Substitutions in a minibinder against Edwardsiella RusA

The target is the crossover junction endodeoxyribonuclease RusA from Edwardsiella.

Target sequence: MKLYLPFPPSVNTYWRAPSRGPLAGRHLVSAKGRAFHTECRARVLEQLRRYPTPMAGDLSVHVVLYPPTRARRDLDNFFKAPLDSMTKIGIWHDDSQIKRLTAEFGEVVKGGRVEIVIQPFTSVPKKLPT

Starting binder sequence: VSRRVTVTIESPPPGESPEEERQAAADRRALVASLLLAAEGGDLDEVTGRELRRFKRRNPRYFEHLTVRIEVRQ

Structure prediction before any mutation:
Amino acid sequence: MKLYLPFPPSVNTYWRAPSRGPLAGRHLVSAKGRAFHTECRARVLEQLRRYPTPMAGDLSVHVVLYPPTRARRDLDNFFKAPLDSMTKIGIWHDDSQIKRLTAEFGEVVKGGRVEIVIQPFTSVPKKLPT
Amino acid sequence: VSRRVTVTIESPPPGESPEEERQAAADRRALVASLLLAAEGGDLDEVTGRELRRFKRRNPRYFEHLTVRIEVRQ
């Protein structure tokens, strides 16, 4: 299965920290963070043309990040947000199913893009020591 | 020049709790992210050593089943 997703917002725009009111000092998902998930769901459903049935068993996931700029950012968030969206959409049951995770940068592209390839994973038994 | 980082858990340990499994998955993702960033422009040897020691400390049972591959593509 191969999916194209929007590029997630940076950590500084994905989270917000209200300075006033009853939630002051808390970190909350921003409107941009919620919009990212909504767009992921829309693009996944458009690409699949069906509601997904969650993949069962162990998975191999390959992520290519096509960043919108050359600037370095919180790279863990660039994986966490798309993978969390895949769980919420129901592509798999839980991200612990990912037994092989491969990641690379692609070229800089306008607006950014994330490419995800998802495949069943079968463990290879360890060779006996010689 | 691009770099590809692969982290695999082969034959995960029996009897892990759901909490251990979730922590190992999150720490594996963080490991991939740190290594990919270091491979692009950091001190890869120093970062690899530090992050593998952190993963082993937090996930000793999963570390025995961990494979890390860093590939250079032209």
């Amino acid at each position: 299965m191969k999916l194209y997703l929007p590029f997630p917002p940076s950590v500084n725009t994905y989270w917000r920290a209200p300075s006033r009111g009853p939630l002051a000092g808390r970190h909350l998902v921003s409107a941009k963070g919620r919009a990212f998930h909504t767009e992921c769901r829309a693009r996944v459903l458009e690409q699949l043309r069906r509601y997904p049935t969650p993949m069962a068993g162990d998975l191999s996931v390959h992520v290519v990040l096509y960043p919108p700029t050359r600037a370095r950012r919180d790279l863990d968030n660039f994986f966490k947000a798309p993978l969390d969206s895949m769980t919420k959409i129901g592509i798999w049951h839980d991200d612990s199913q990912i037994k092989r995770l491969t990641a690379e940068f692609g070229e800089v592209v306008k607006g950014g893009r994330v490419e995800i390839v998802i495949q069943p994973f079968t463990s290879v038994p360890k060779k006996l020591p010689t | 020049v691009s770099r590809r980082v692969t982290v695999t858990i082969e034959s995960p340990p029996p009897g892990e709790s759901p909490e251990e499994e979730r922590q190992a998955a999150a720490d594996r993702r963080a490991l991939v992210a740190s290594l990919l960033l270091a491979a692009e422009g950091g001190d890869l040897d120093e970062v690899t050593g530090r992050e593998l020691r952190r993963f082993k400390r937090r996930n000793p049972r999963y570390f025995e089943h961990l494979t890390v591959r860093i590939e250079v593509r032209q």

Nothing here is measured experimentally: all structures and effects on binding are computed predictions.

Round 1. T6R+A30S+E40L. On the binder's first strand, T6 touches target R100 and hydrogen-bonds to T102. On its first helix, A30 grazes target D76, while E40 salt-bridges to target R72 and contacts F105. According to the structural model, these substitutions decrease binding, so the starting sequence remains the working design. R6 salt-bridges to target E104, and the strand changes register, pairing binder V7 with target A103. L40 keeps only packing contacts, and the lost charge pair may contribute.

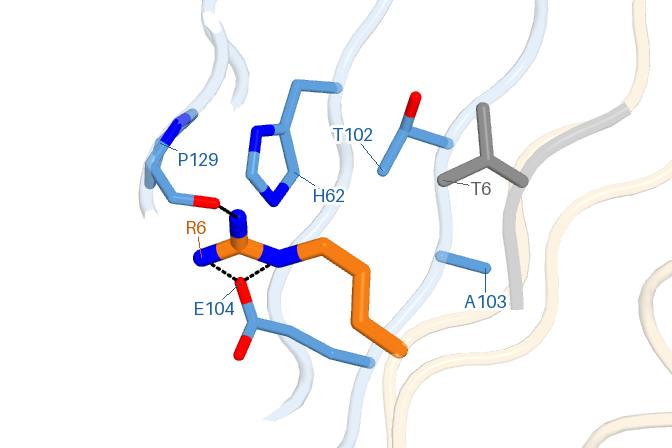
T6R near target T102 and E104, with the old side chain gray, the new one orange and target residues blue. Here and below, any dashes link polar atoms that lie close in one sampled model; the discussion ignores those that don't recur across predictions.

Round 2. T6R+A38G+E40L. Two substitutions recur, joined by one at helical A38, which has no stable target contact. There is reason to expect weaker binding, and the variant is dropped. The strand shifts again, and L40 reaches only target F105. Glycine may also loosen the helix.

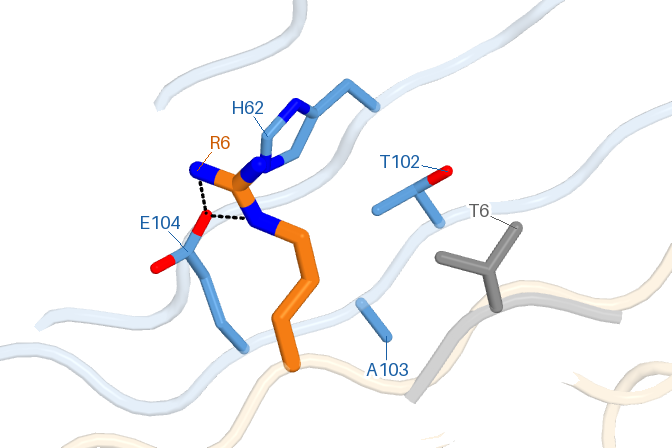
T6R near target H62, T102 and E104.

Round 3. R3Y+P12D+R28Y. Loop residues R3 and P12 respectively skim target A103–F105 and rest on K99; helical R28 hydrogen-bonds to the target I98 backbone. The variant shows essentially unchanged predicted binding and is not adopted. Y28 trades the hydrogen bond for packing on target I98 and L101. D12 pairs with target K99 but approaches the like-charged D58, so gains and losses may cancel.

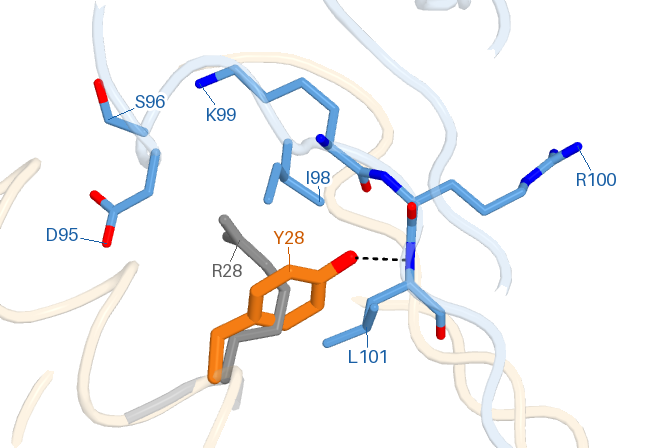
R28Y near target I98 and L101.

Round 4. V5A+I9V+L36M. Strand residues V5 and I9 make backbone hydrogen bonds to target A103 and K99; helical L36 lies against target L75, F79 and A103–F105. According to the model, binding is about the same, and the working design stands. The strand shifts, pairing V9 with target L101. M36 retains all of leucine's partners except L75, suggesting that a flexible hydrophobic chain fits here.

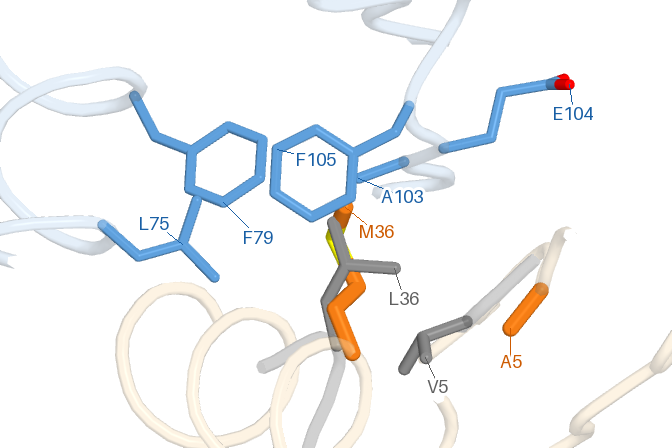
L36M and V5A near target F79, A103 and F105.

Round 5. V7E+A30N+V32F. Target L101 pairs with the backbone of V7 and touches helical V32, while A30 lies at the edge of target D76. Binding is expected to be much weaker, and the substitutions are discarded. No reliable pose emerges. A charge and a bulky ring beside hydrophobic L101 are both plausible causes.

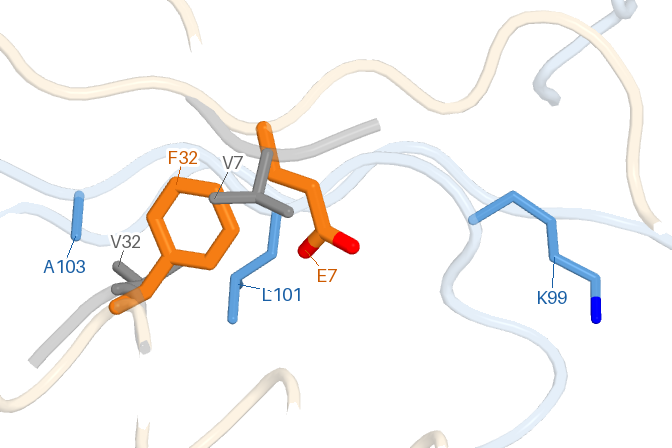
V32F and V7E, overlaid on the earlier pose, near target L101 and A103.

Round 6. R29L+L36R+G41A. Helical R29 salt-bridges to target D76 and D95 and lies along F79, K80 and L101. L36 covers the patch around target F79 and F105; G41 has no steady partner. The variant shows sharply reduced predicted binding and is dropped. The model cannot place it confidently, perhaps because it both removes salt bridges and puts a charge on a hydrophobic surface.

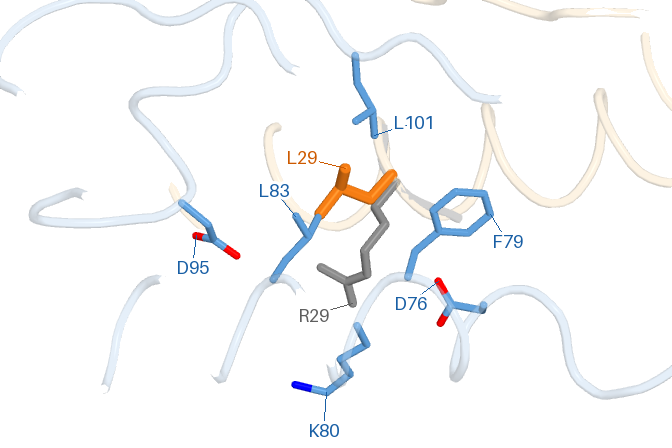
R29L, overlaid on the earlier pose, near target D76, F79 and D95.

Round 7. V5E+V7I+A33E. V5 and V7 pair with the target strand, and helical A33 sits against target L75, D76 and F79. According to the model, binding decreases greatly, and nothing is kept. The strand shifts, leaving E5 with little contact. E33 hydrogen-bonds to the backbone of target N77 and F78, but its size and charge probably suit a site beside D76 poorly.

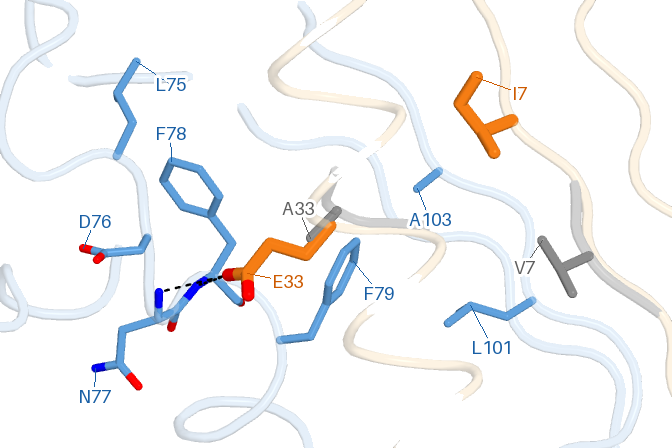
A33E and V7I near target D76, F79 and A103.

Round 8. V32Y+L37M+E40I. Along the binder helix, V32 touches target L101, L37 touches R72, and E40 touches R72 and F105. There is reason to expect far weaker binding, so the working design stays. M37 moves to target L75, and I40 loses the salt bridge. Y32 hydrogen-bonds to the backbone of target L101 and T102 while binder T6 loses its bond to T102, suggesting that the ring intrudes between the strands.

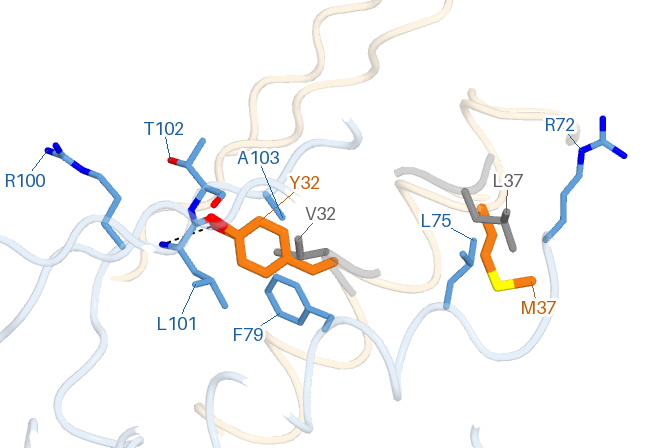
V32Y and L37M near target L75, L101 and T102.

Round 9. R28K+L36F+R73E. R28 bonds to the target I98 backbone, L36 covers the hydrophobic patch, and binder R73, on the second strand, grazes target E104. The variant shows greatly reduced predicted binding and is set aside. K28 keeps the bond, but the pose shifts, E73 makes no stable contact, and F36 loses target L75, F79 and A103. A rigid ring may fit worse than leucine or methionine.

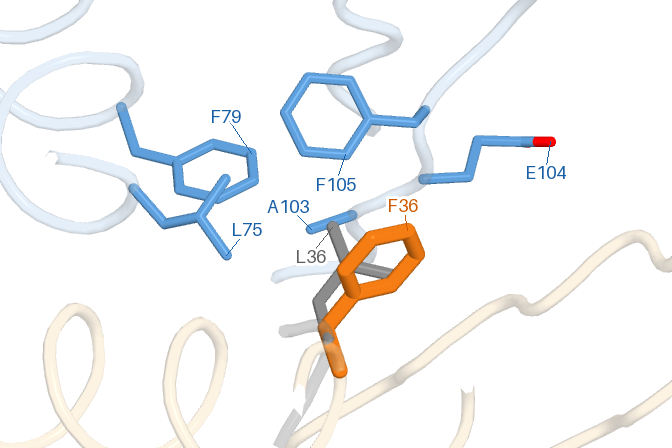
L36F near target L75, F79 and F105.

Round 10. R3E+D43N+H65R. R3 skims target A103–F105; D43 and H65, in the second and third helices, have no lasting target contact. According to the model, binding decreases, and the variant is dropped. The strand shifts, and none of the new residues engages the target. The contacts offer no clear explanation.

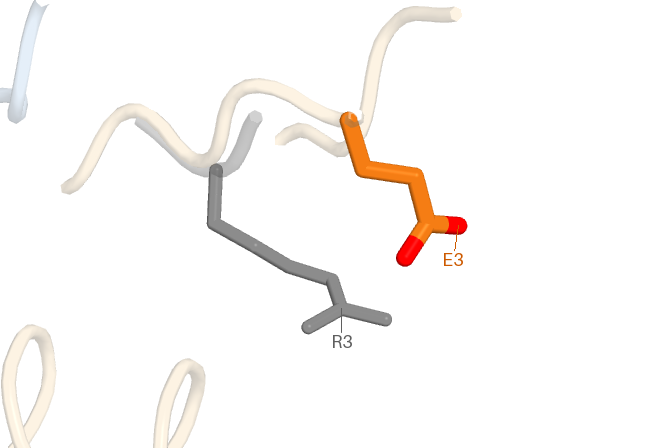
R3E, with no target residue close enough to draw.

Round 11. E21T+V32S+E40D. Helical E21 touches target S96 and salt-bridges to K99; V32 meets target L101, and E40 pairs with R72. Binding is expected to be much weaker, and the working design stands. D40 preserves its salt bridge, but T21 does not, and S32 scarcely reaches target L101 in the shifted pose. The lost charge pair or a polar group in hydrophobic surroundings may be responsible.

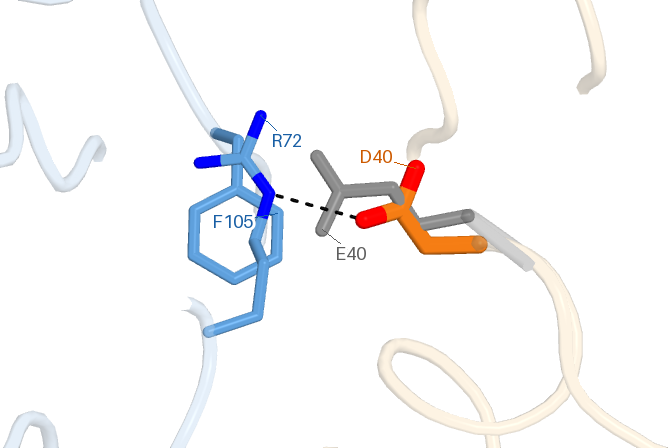
E40D near target R72 and F105.

Round 12. E40I+T48V+H65R. Of these residues, only E40 engages the target, at R72 and F105; T48 lies in the second helix. The variant shows reduced predicted binding and is not kept. The strand shifts, and R65 brushes target V124. I40 touches both former partners without a salt bridge, a possible cost in this design.

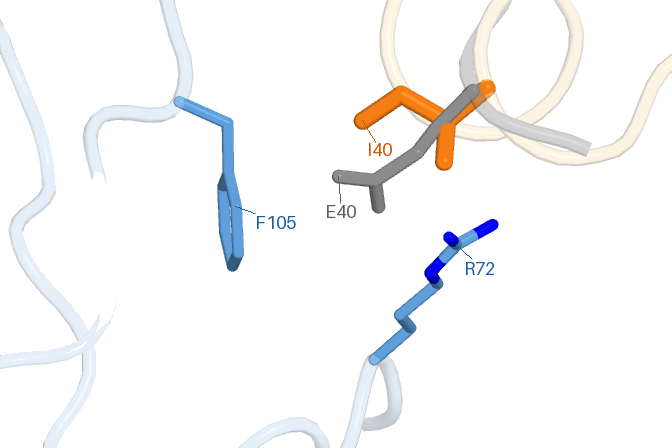
E40I near target R72 and F105.

Round 13. A33P+E40D+G41N. A33 nestles against target L75, D76 and F79, E40 pairs with target R72, and G41 is free. According to the model, these substitutions decrease binding, and they are discarded. D40 keeps the salt bridge and N41 stays free. P33 loses target L75 and, lacking an amide hydrogen, probably strains the helix.

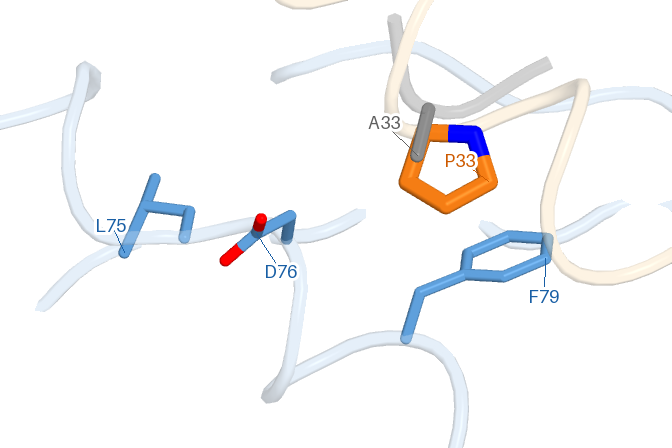
A33P near target L75, D76 and F79.

Round 14. E21D+A33N+R73I. E21 pairs with target K99, A33 meets target L75, D76 and F79, and binder R73 grazes target E104. There is reason to expect weaker binding, so the working design stays. D21 loses the salt bridge, and I73 has no steady contact. N33 touches target F78 and F79 instead of alanine's trio, again suggesting limited room.

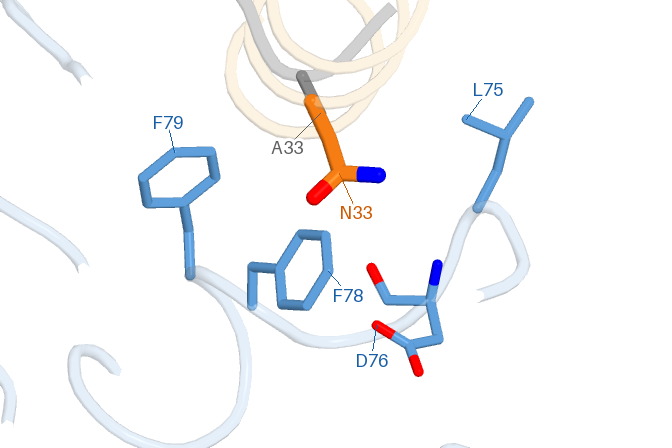
A33N near target D76, F78 and F79.

Round 15. I9V+G41D+Y62H. I9 pairs with the target K99 backbone; neither G41 nor third-helix Y62 has a stable target contact. The variant shows improved predicted binding and becomes the working design. The strand shifts, pairing V7 with target A103 and V9 with L101, while T8 hydrogen-bonds to target T102. Binder D41 and H62 make no steady contact. Similar shifts accompany poorer variants, so register alone does not explain the gain.

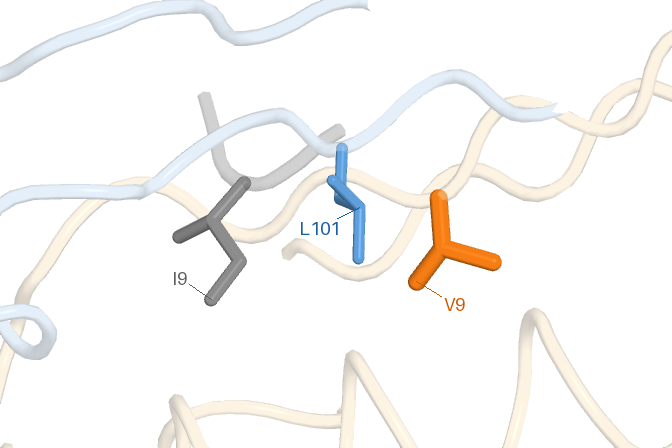
I9V near target L101.

Round 16. T6R+S34A+L37Q. T6 now only skims target T102–E104, helical S34 is free, and L37 touches target R72. According to the model, binding is essentially unaffected, and the round 15 design is retained. R6 salt-bridges to target E104, and Q37 moves to target L75. The added charge pair apparently brings no net benefit in this combination.

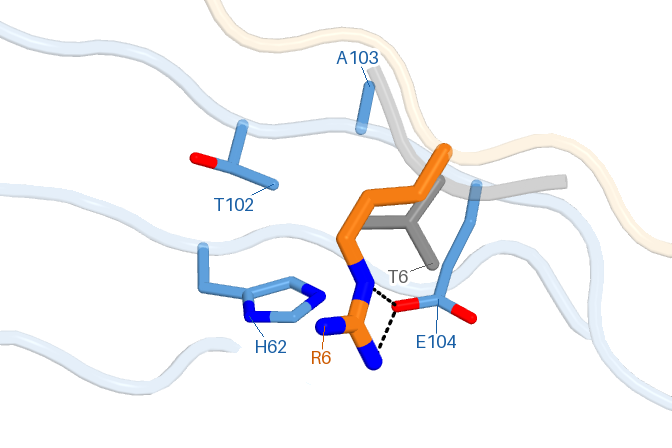
T6R near target H62, T102 and E104.

Round 17. V1N+V32A+F63A. V32 contacts target L101 and A103; terminal V1 and third-helix F63 have no steady target partner. Binding is expected to be stronger, and all three substitutions are carried forward. A32 barely reaches its former partners, while binder R4 gains target E104. A small nonpolar residue may let the helix settle better than serine or a ring does, although its effect is not isolated.

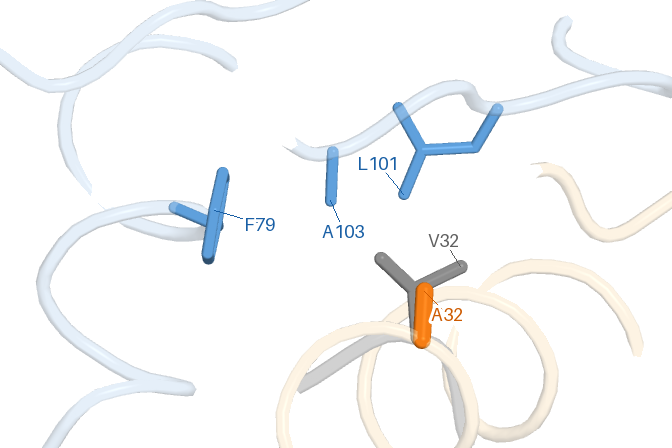
V32A near target F79, L101 and A103.

Round 18. L37Q+E40L+D43N. L37 touches target R72, E40 now only grazes target R72 and F105, and D43 is free. The variant shows improved predicted binding and becomes the working design. Q37 hydrogen-bonds to the target L75 backbone, L40 rests on target F105, and binder R4 gains a salt bridge to target E107. Unlike in rounds 1 and 2, E40 has no salt bridge to lose, which may explain why leucine is now acceptable.

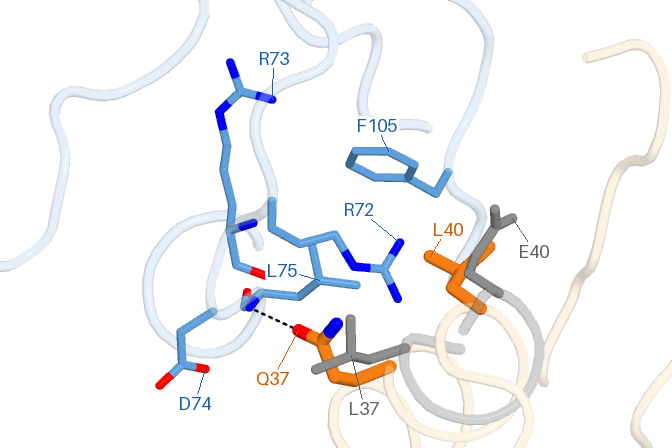
L37Q and E40L near target R72, L75 and F105.

The best design overall carries V1N+I9V+V32A+L37Q+E40L+G41D+D43N+Y62H+F63A. It has a confidently modelled interface and is predicted to bind far better than the starting design.

Final binder sequence: NSRRVTVTVESPPPGESPEEERQAAADRRALAASLLQAALDGNLDEVTGRELRRFKRRNPRHAEHLTVRIEVRQ

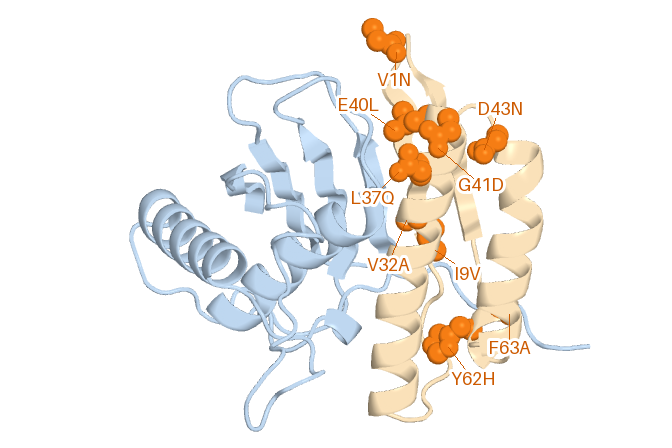
The final complex, with the target pale blue, the binder pale orange and substituted side chains as orange spheres.

The predictions favor a binder that pairs a strand with the target's edge and lays a helix alongside. Binder V7, V9 and S11 form backbone hydrogen bonds with target A103, L101 and K99. On the helix, the model favors a flexible hydrophobic residue at 36 against target F79 and F105, alanine at 32 and 33, and arginine at 29 along target F79, K80 and L83. R28 and Q37 donate side-chain hydrogen bonds to the target backbone at I98 and L75. Complementary charges line the rim: binder R4 and R73 meet target E104, E10 meets target R100, and D41 meets target R72. Leucine at 40 appears suitable in this arrangement, where position 41 supplies the acid.

Because substitutions always come in threes, individual preferences remain inferences. With that limit, the predictions argue against aromatics or serine at binder position 32, larger polar residues or proline at 33, arginine or phenylalanine at 36, and glutamate at strand positions 5 and 7.